# A nanobody against a HicA-like toxin

The target is a HicA-like toxin from Mycobacterium ostraviense: MPKRTEVIKKIEDAAKNNGITFTFKRHGGNHDIYDLDGTMIPIERHRNLDPGYAEMVYKQCQGKLGRGWWR

The starting nanobody, numbered sequentially rather than by an antibody scheme: QVQLVESGGGLVQAGGSLRLSCAASGSTFSIFITGWYRQAPGKERELVAAINDLGATVYADSVKGRFTISRDNAKNTVYLQMNSLKPEDTAVYYCNFLIFDLSSEGLDDYLYWGKGTPVTVSS

In silico complex, binder last:
Amino acid sequence: MPKRTEVIKKIEDAAKNNGITFTFKRHGGNHDIYDLDGTMIPIERHRNLDPGYAEMVYKQCQGKLGRGWWR
Amino acid sequence: QVQLVESGGGLVQAGGSLRLSCAASGSTFSIFITGWYRQAPGKERELVAAINDLGATVYADSVKGRFTISRDNAKNTVYLQMNSLKPEDTAVYYCNFLIFDLSSEGLDDYLYWGKGTPVTVSS
Repeated sequence: MPKRTEVIKKIEDAAKNNGITFTFKRHGGNHDIYDLDGTMIPIERHRNLDPGYAEMVYKQCQGKLGRGWWR
Repeated sequence: QVQLVESGGGLVQAGGSLRLSCAASGSTFSIFITGWYRQAPGKERELVAAINDLGATVYADSVKGRFTISRDNAKNTVYLQMNSLKPEDTAVYYCNFLIFDLSSEGLDDYLYWGKGTPVTVSS
């Protein structure tokens, strides 16, 4: 089970490597909302994330980080 | 206010197929992510499949190649086509909808869950 902090770190590192920003924007009702260079990335607050859900989060980033970037 | 109605569950022989539907009713909304989770007795709920607003899909490894998620935006409905069913697929299946309002002032996401539809796959 991937940890939420590991998923966030992976996106942070990839954003830095691509010269784009990844920042916390606000708390939503069920998710924390992050901004990836203008793209909204909602991430559940659970400490451990379902592996399929984590993959969906990565796929939501792929317009900015590249196809398959998380592998 | 959004209400989710699942259908399509039931009893099926191993190797068989079922198609689950989950329809959202209520006021007009935009669905960001929708998907199917399942929970077998004594186990944690797990993601089975999900689809986002751009058509990207994810599947649990245990169902890849056998299950297909799709959505019909005109009907606010998500489907799960389950082929080659195994006894291990026996669970209560739940749909969910993540509905997101992106206005600039303190917007919240809304996560709605269905009541669950039992699926039993006999050997």

All structures and binding outcomes here are computational predictions, and none has been measured.

## The CDR2 and CDR3 surfaces

What happens when the starting design takes Ile51Tyr + Asn52Val + Val58Leu + Leu107Asp?

The variant is expected to be a much weaker binder, so the start remains the incumbent, the best design so far. In the start, CDR2 lies along a target helix: Val58 rests against the target's Glu55, Met56 and Lys59, while Asn52 meets Met56 and Ile51 grazes it. In CDR3, the backbone of Leu107 hydrogen-bonds to the target's Arg26. The variant has no reliable pose. Larger side chains may crowd the helix, but no single change can be blamed.

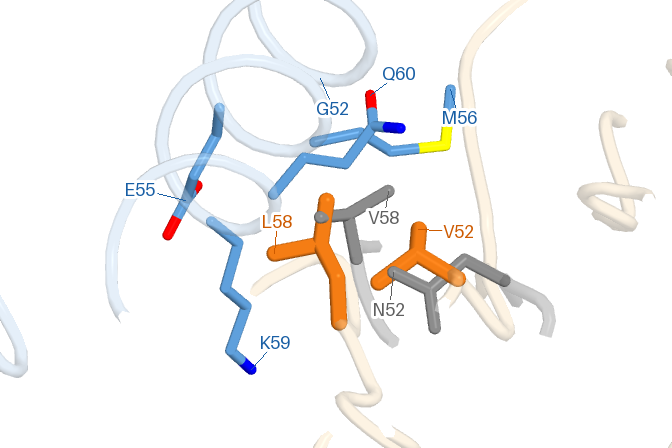
Val58Leu and Asn52Val beside the target's Glu55, Met56 and Lys59, with old side chains in gray, new ones in orange and target residues in blue. Only one of the repeated predictions is pictured each time, with dashes for its possible hydrogen bonds; the text goes by what most predictions agree on, which may be fewer bonds.

How does Asp108Val + Asp109Lys + Leu111His fare in CDR3?

The calculation strongly disfavors it. The original residues hold a target loop: Asp108 hydrogen-bonds to the backbone of Gly29, Asp109 to the backbone of Gly29 and Asn30 as well as to His31, and Leu111 leans on Asn30. Carboxylates are good partners for exposed backbone NH groups, a role neither valine nor lysine can fill. That may explain why the variant cannot be placed with confidence.

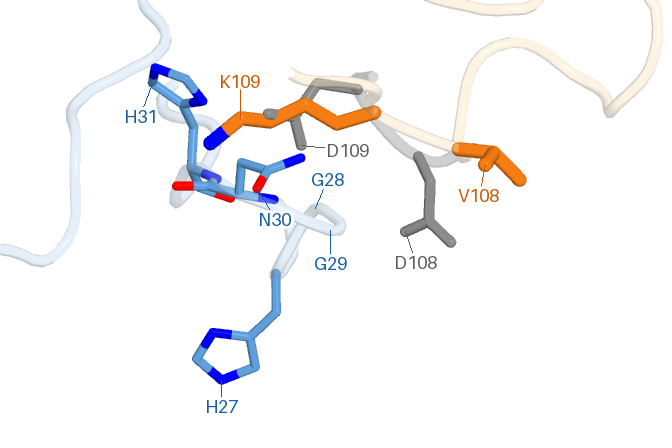
Asp109Lys and Asp108Val, laid onto the incumbent's pose, beside the target's loop from His27 to His31.

What does Leu98Phe do on its own?

It is expected to enhance affinity, and the variant becomes the incumbent. Leu98 in CDR3 touches the target's His31, whereas Phe98 reaches both His31 and Pro42. A broad aromatic face suits histidine and proline rings and probably fills the space better. Nearby, the binder's Asp109 gains a salt bridge with the target's Arg26, and Leu111 comes against His31, so part of the benefit may be indirect.

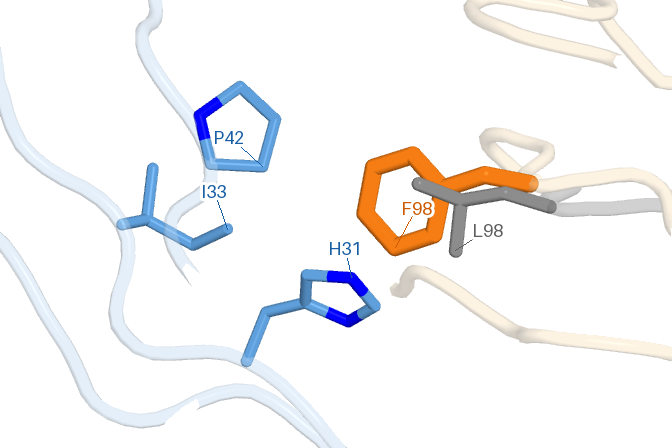
Leu98Phe with the target's His31, Ile33 and Pro42.

## CDR1 and its neighboring loops

With Phe98 in place, what is the effect of Phe32Lys + Asp108Thr + Asp109Phe?

This variant underperforms by a wide margin in silico. In the incumbent, Phe32 of CDR1 covers the target's Pro42 and Gln60, Asp108 only brushes Arg26, and Asp109 pairs with that arginine's charge. The changes put a charge where a ring sat and a ring where a charge sat. Either mismatch could account for the lack of a dependable pose.

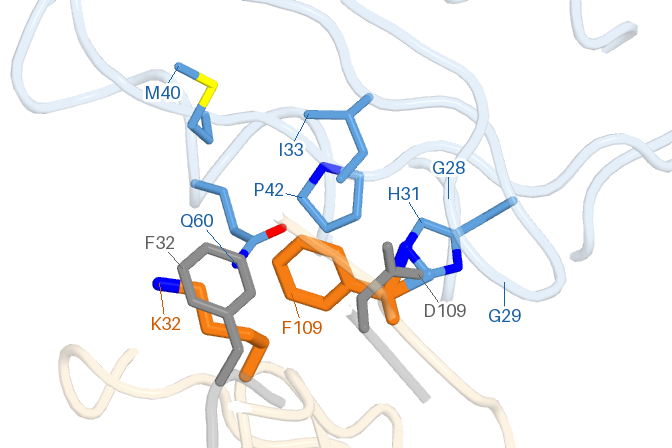
Asp109Phe and Phe32Lys near the target's Gly29, His31, Pro42 and Gln60.

Where does Phe32Gly + Ile33Ala + Asn52Tyr lead?

It is expected to reduce affinity sharply. The binder's Phe32 and Ile33 together cover the target's Pro42, Met56 and Gln60, and Asn52 also adjoins Met56. Glycine and alanine remove most of that nonpolar surface, while tyrosine adds bulk beside the helix. No convincing complex emerges, and the lost surface and added bulk cannot be weighed separately here.

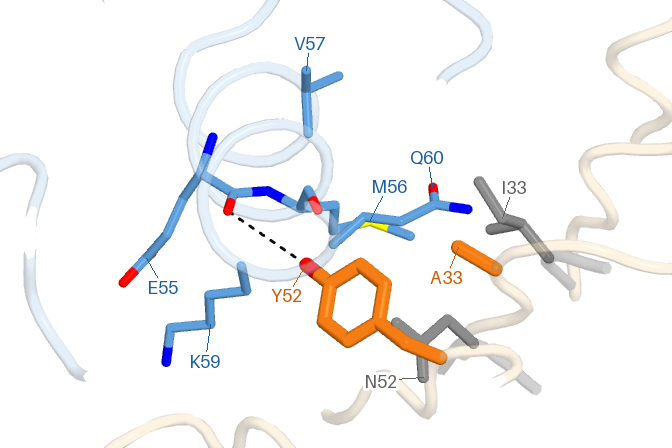
Asn52Tyr and Ile33Ala by the target's Met56, Lys59 and Gln60.

What about Leu107Gly + Asp109Pro + Leu111Ile?

A far weaker binder is expected, and its placement on the target is uncertain. The incumbent holds the target's Arg26 through the backbone of Leu107 and the charge of Asp109, with Leu111 lying against Asn30 and His31. Glycine could keep a backbone bond but may loosen the loop, and isoleucine alters the shape at 111. Proline removes both the carboxylate and the backbone NH at 109.

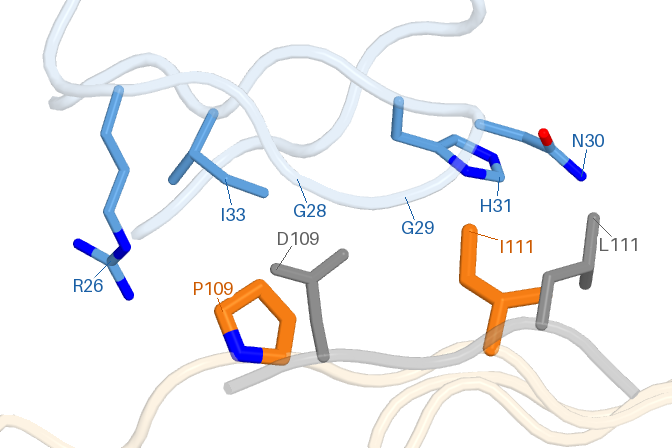
Asp109Pro and Leu111Ile near the target's Arg26, Asn30 and His31.

What comes of Asp109Lys alone?

It is heavily disfavored by the calculation. Lysine replaces the salt-bridge partner of the target's Arg26 with a like charge, and the model finds no trustworthy pose. This change is therefore sufficient for a large predicted loss, plausibly because the site needs a carboxylate. It also means that the earlier variants altering Asp109 say little about their other changes.

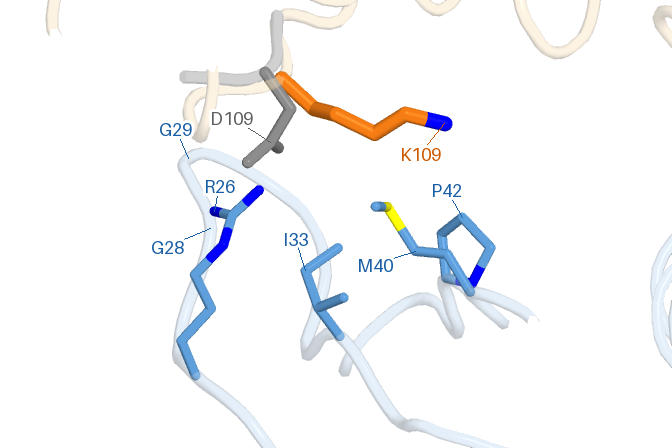
Asp109Lys, laid onto the incumbent's pose, near the target's Arg26, Gly28 and Gly29.

How does Ile33Arg + Leu54Glu + Ala56Asp + Glu105Pro compare?

It outperforms the incumbent in silico and takes its place, carrying all four changes forward. The binder's Ile33 lay against the target's Met56 and Gln60. Arg33 instead lies along the target's Tyr53 and hydrogen-bonds to Tyr53, Gln60 and the backbone of Pro42. Arginine's long stem and polar tip suit such a mixed surface.

In CDR2, Asp56 keeps alanine's contact with the target's Lys59, now offering an opposite charge, and adds a hydrogen bond to Gln62. Binder positions 54 and 105 have no lasting target contact before or after. Arg33 and Asp56 are the likelier contributors, though neither is isolated.

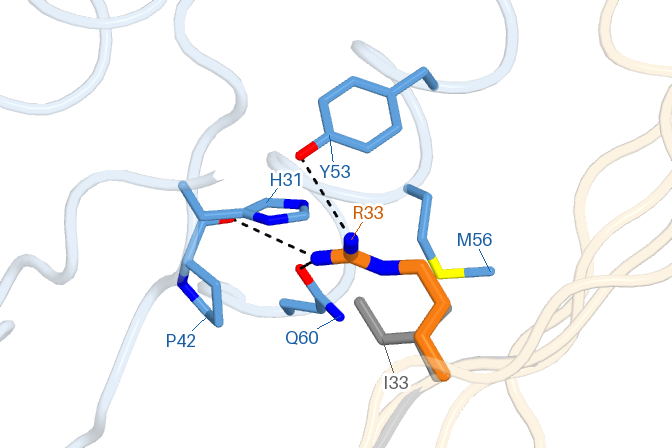
Ile33Arg among the target's Pro42, Tyr53, Met56 and Gln60.

What follows from Phe32Asp + Arg33Ile + Phe98Leu?

The combination is expected to reduce affinity greatly. Asp32 hydrogen-bonds to the target's Gln60 but gives up the ring's contact with Pro42. The binder's Ile33 returns to Met56 and Gln60, losing arginine's hydrogen bonds, while Leu98 still reaches His31 and Pro42 with a smaller surface.

Some contacts appear elsewhere: the binder's Phe100 meets Pro42, Asp109 meets Gly28, and the backbone of Gly106 bonds to Arg26. They evidently do not compensate, which suggests that the kind of contact matters more than its mere presence.

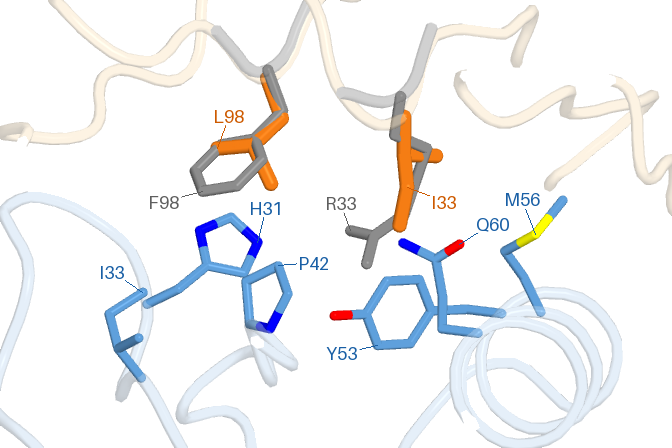
Arg33Ile and Phe98Leu with the target's His31, Pro42, Tyr53 and Gln60.

## Around the target's Arg26 and Gln60

What is the result of Asp109Asn?

The variant is expected to be a much weaker binder and has no well-defined pose. Asp109 in the incumbent forms a salt bridge with the target's Arg26 and a hydrogen bond to the backbone of Gly29. Asparagine is nearly the same size and can still hydrogen-bond, but it is neutral. The comparison points to the negative charge itself as the requirement.

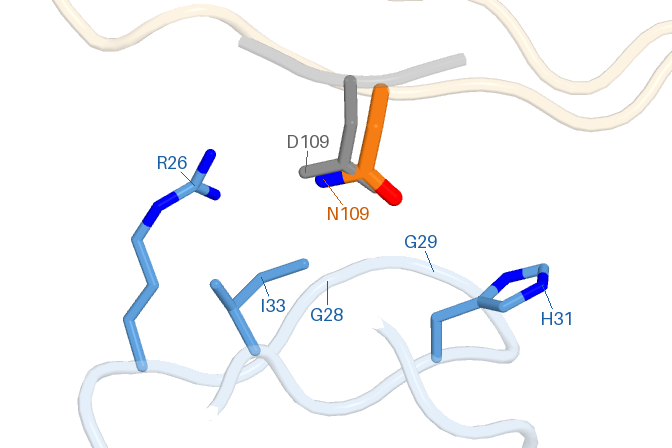
Asp109Asn beside the target's Arg26, Gly28 and Gly29.

How does the calculation treat Asp53Asn + Leu102Glu + Gly106Asp?

It favors the variant, which becomes the incumbent with all three changes. Asp53 in CDR2 has no stable target contact, but Asn53 hydrogen-bonds to the target's Gln60, perhaps because an amide can donate as well as accept. Binder position 102 stays without a steady contact, and 106 only skims Arg26 as either residue. Asp109 also settles against the target's Gly28. Asn53 offers the most direct explanation, although the two new acids might help around a positively charged target.

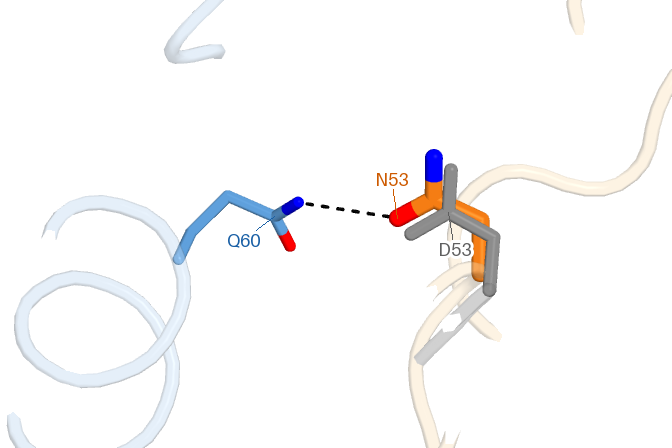
Asp53Asn next to the target's Gln60.

What does Asp109Tyr do to this design?

It is expected to lower affinity substantially. Tyr109 lies against the target's Met40, abandoning aspartate's contacts with Arg26, Gly28 and Gly29. The binder's Asp108 takes over the salt bridge to Arg26, but Phe100 loses Met40, and both Asn52 and Asn53 lose their hydrogen bonds to Gln60. A neighboring charge is apparently no substitute for one positioned to hold the arginine and the loop together.

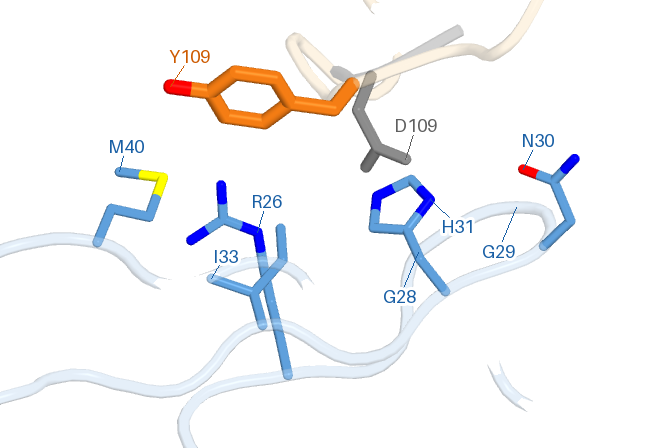
Asp109Tyr with the target's Arg26, Gly28, Gly29 and Met40.

## CDR2 along the target's helix

How does Asn52Tyr behave by itself?

It underperforms badly in silico, with no credible docking arrangement. The binder's Asn52 fits against the target's Met56 and, in this incumbent, hydrogen-bonds to Gln60. Tyrosine is probably too large for that space and holds its polar group much farther out. Variants with valine or tyrosine here also fared poorly earlier, consistent with a need for a small polar side chain.

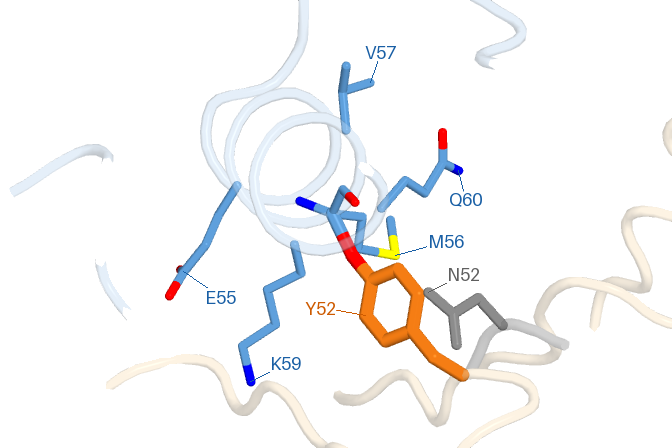
Asn52Tyr beside the target's Met56, Lys59 and Gln60.

What happens with Val58Pro + Asp106Ser + Tyr110Trp?

The calculation strongly disfavors this set and cannot settle on a pose. Val58 has the most to lose, since it nestles among the target's Glu55, Met56 and Lys59, whereas Asp106 and Tyr110 only graze Arg26 and Asn30, respectively. Proline may distort the strand beside the binder's Thr57, whose backbone bonds to Lys59. The two CDR3 changes could also contribute.

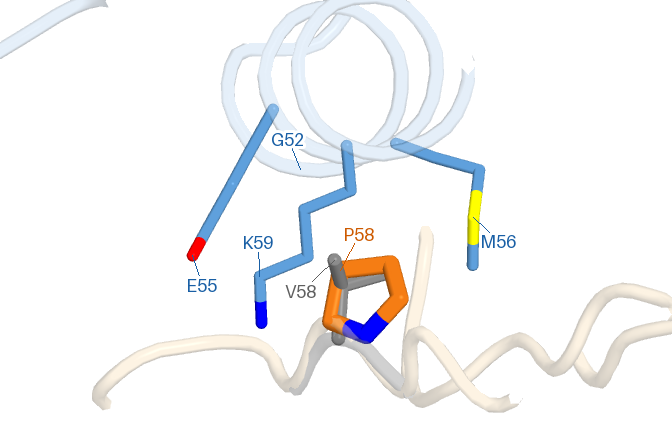
Val58Pro, laid onto the incumbent's pose, with the target's Gly52, Glu55, Met56 and Lys59.

What is the effect of Asn53Tyr?

A weaker binder is expected. The new tyrosine finds no consistent contact with the target, and the hydrogen bonds to Gln60 from both Asn53 and its neighbor Asn52 disappear. The binder's Asp109 gains a hydrogen bond to the target's His31, which does not make up the difference. The two asparagines may support each other in engaging Gln60.

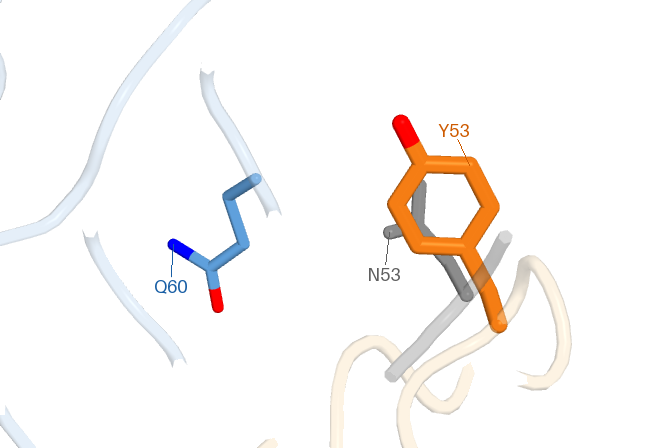
Asn53Tyr near the target's Gln60.

And Asn53Leu?

It is expected to reduce affinity steeply, leaving the incumbent unchanged. Leucine resembles asparagine in size, but its side chain cannot hydrogen-bond to the target's Gln60 and makes no lasting contact. The binder's Arg33 picks up the target's Met56, while Asp109 loses its salt bridge to Arg26 and Leu111 leaves Asn30. Those CDR3 losses may explain why leucine does worse than tyrosine, though the contacts do not show how they arise.

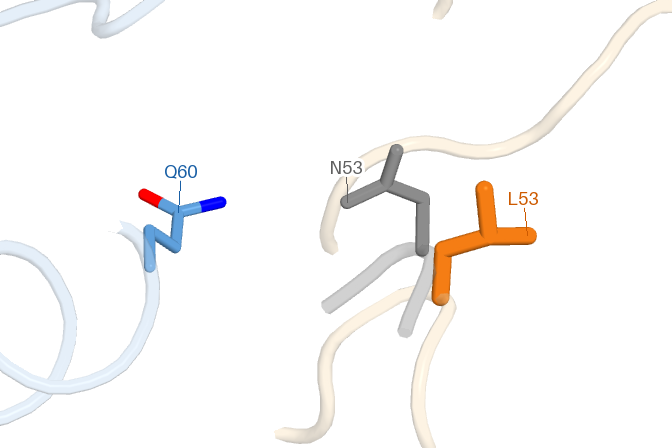
Asn53Leu near the target's Gln60.

## The whole interface

The best design carries Ile33Arg + Asp53Asn + Leu54Glu + Ala56Asp + Leu98Phe + Leu102Glu + Glu105Pro + Gly106Asp. It is expected to be a far stronger binder than the start, and its interface is modelled with confidence.

Its sequence is: QVQLVESGGGLVQAGGSLRLSCAASGSTFSIFRTGWYRQAPGKERELVAAINNEGDTVYADSVKGRFTISRDNAKNTVYLQMNSLKPEDTAVYYCNFFIFDESSPDLDDYLYWGKGTPVTVSS

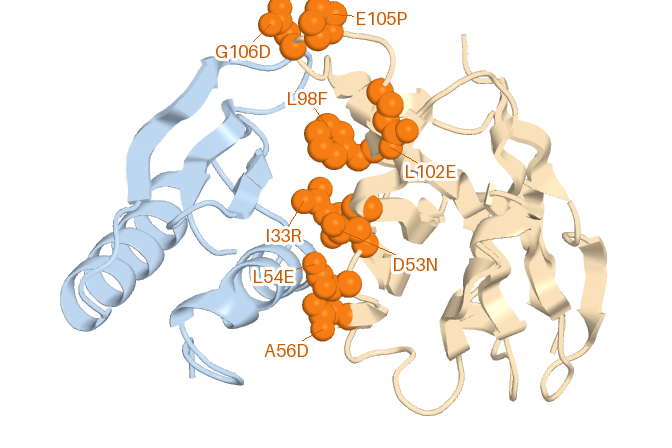
The final complex, with the target in pale blue, the binder in pale orange and side chains that differ from the start as orange spheres.

On the target's loop side, the predictions favor aspartate at binder position 109, pairing with Arg26 and bonding to the backbone of Gly29. Lysine, asparagine and tyrosine are each strongly disfavored there. Beside it, they favor phenylalanine over leucine at 98, against the target's His31 and Pro42. The model also retains Phe100 against Met40, Leu111 against Asn30 and His31, and a backbone bond from Leu107 to Arg26.

On the helix side, the predictions favor compact amides at binder positions 52 and 53, both bonding to the target's Gln60. They argue against tyrosine at either position and leucine at 53. The binder's Val58, the backbone of Thr57 and framework Leu47 complete this face.

Support for other positions comes only from combined changes. It leans toward keeping the binder's Phe32 over Pro42 and Gln60, keeping Val58 against the helix, and using Asp56 beside Lys59 and Gln62. It also leans toward Arg33, which rests on the target's Tyr53 in the final model, although its earlier hydrogen bonds are not retained. Overall, the predictions favor a precisely placed negative charge, aromatic cover around Pro42 and small polar partners for Gln60.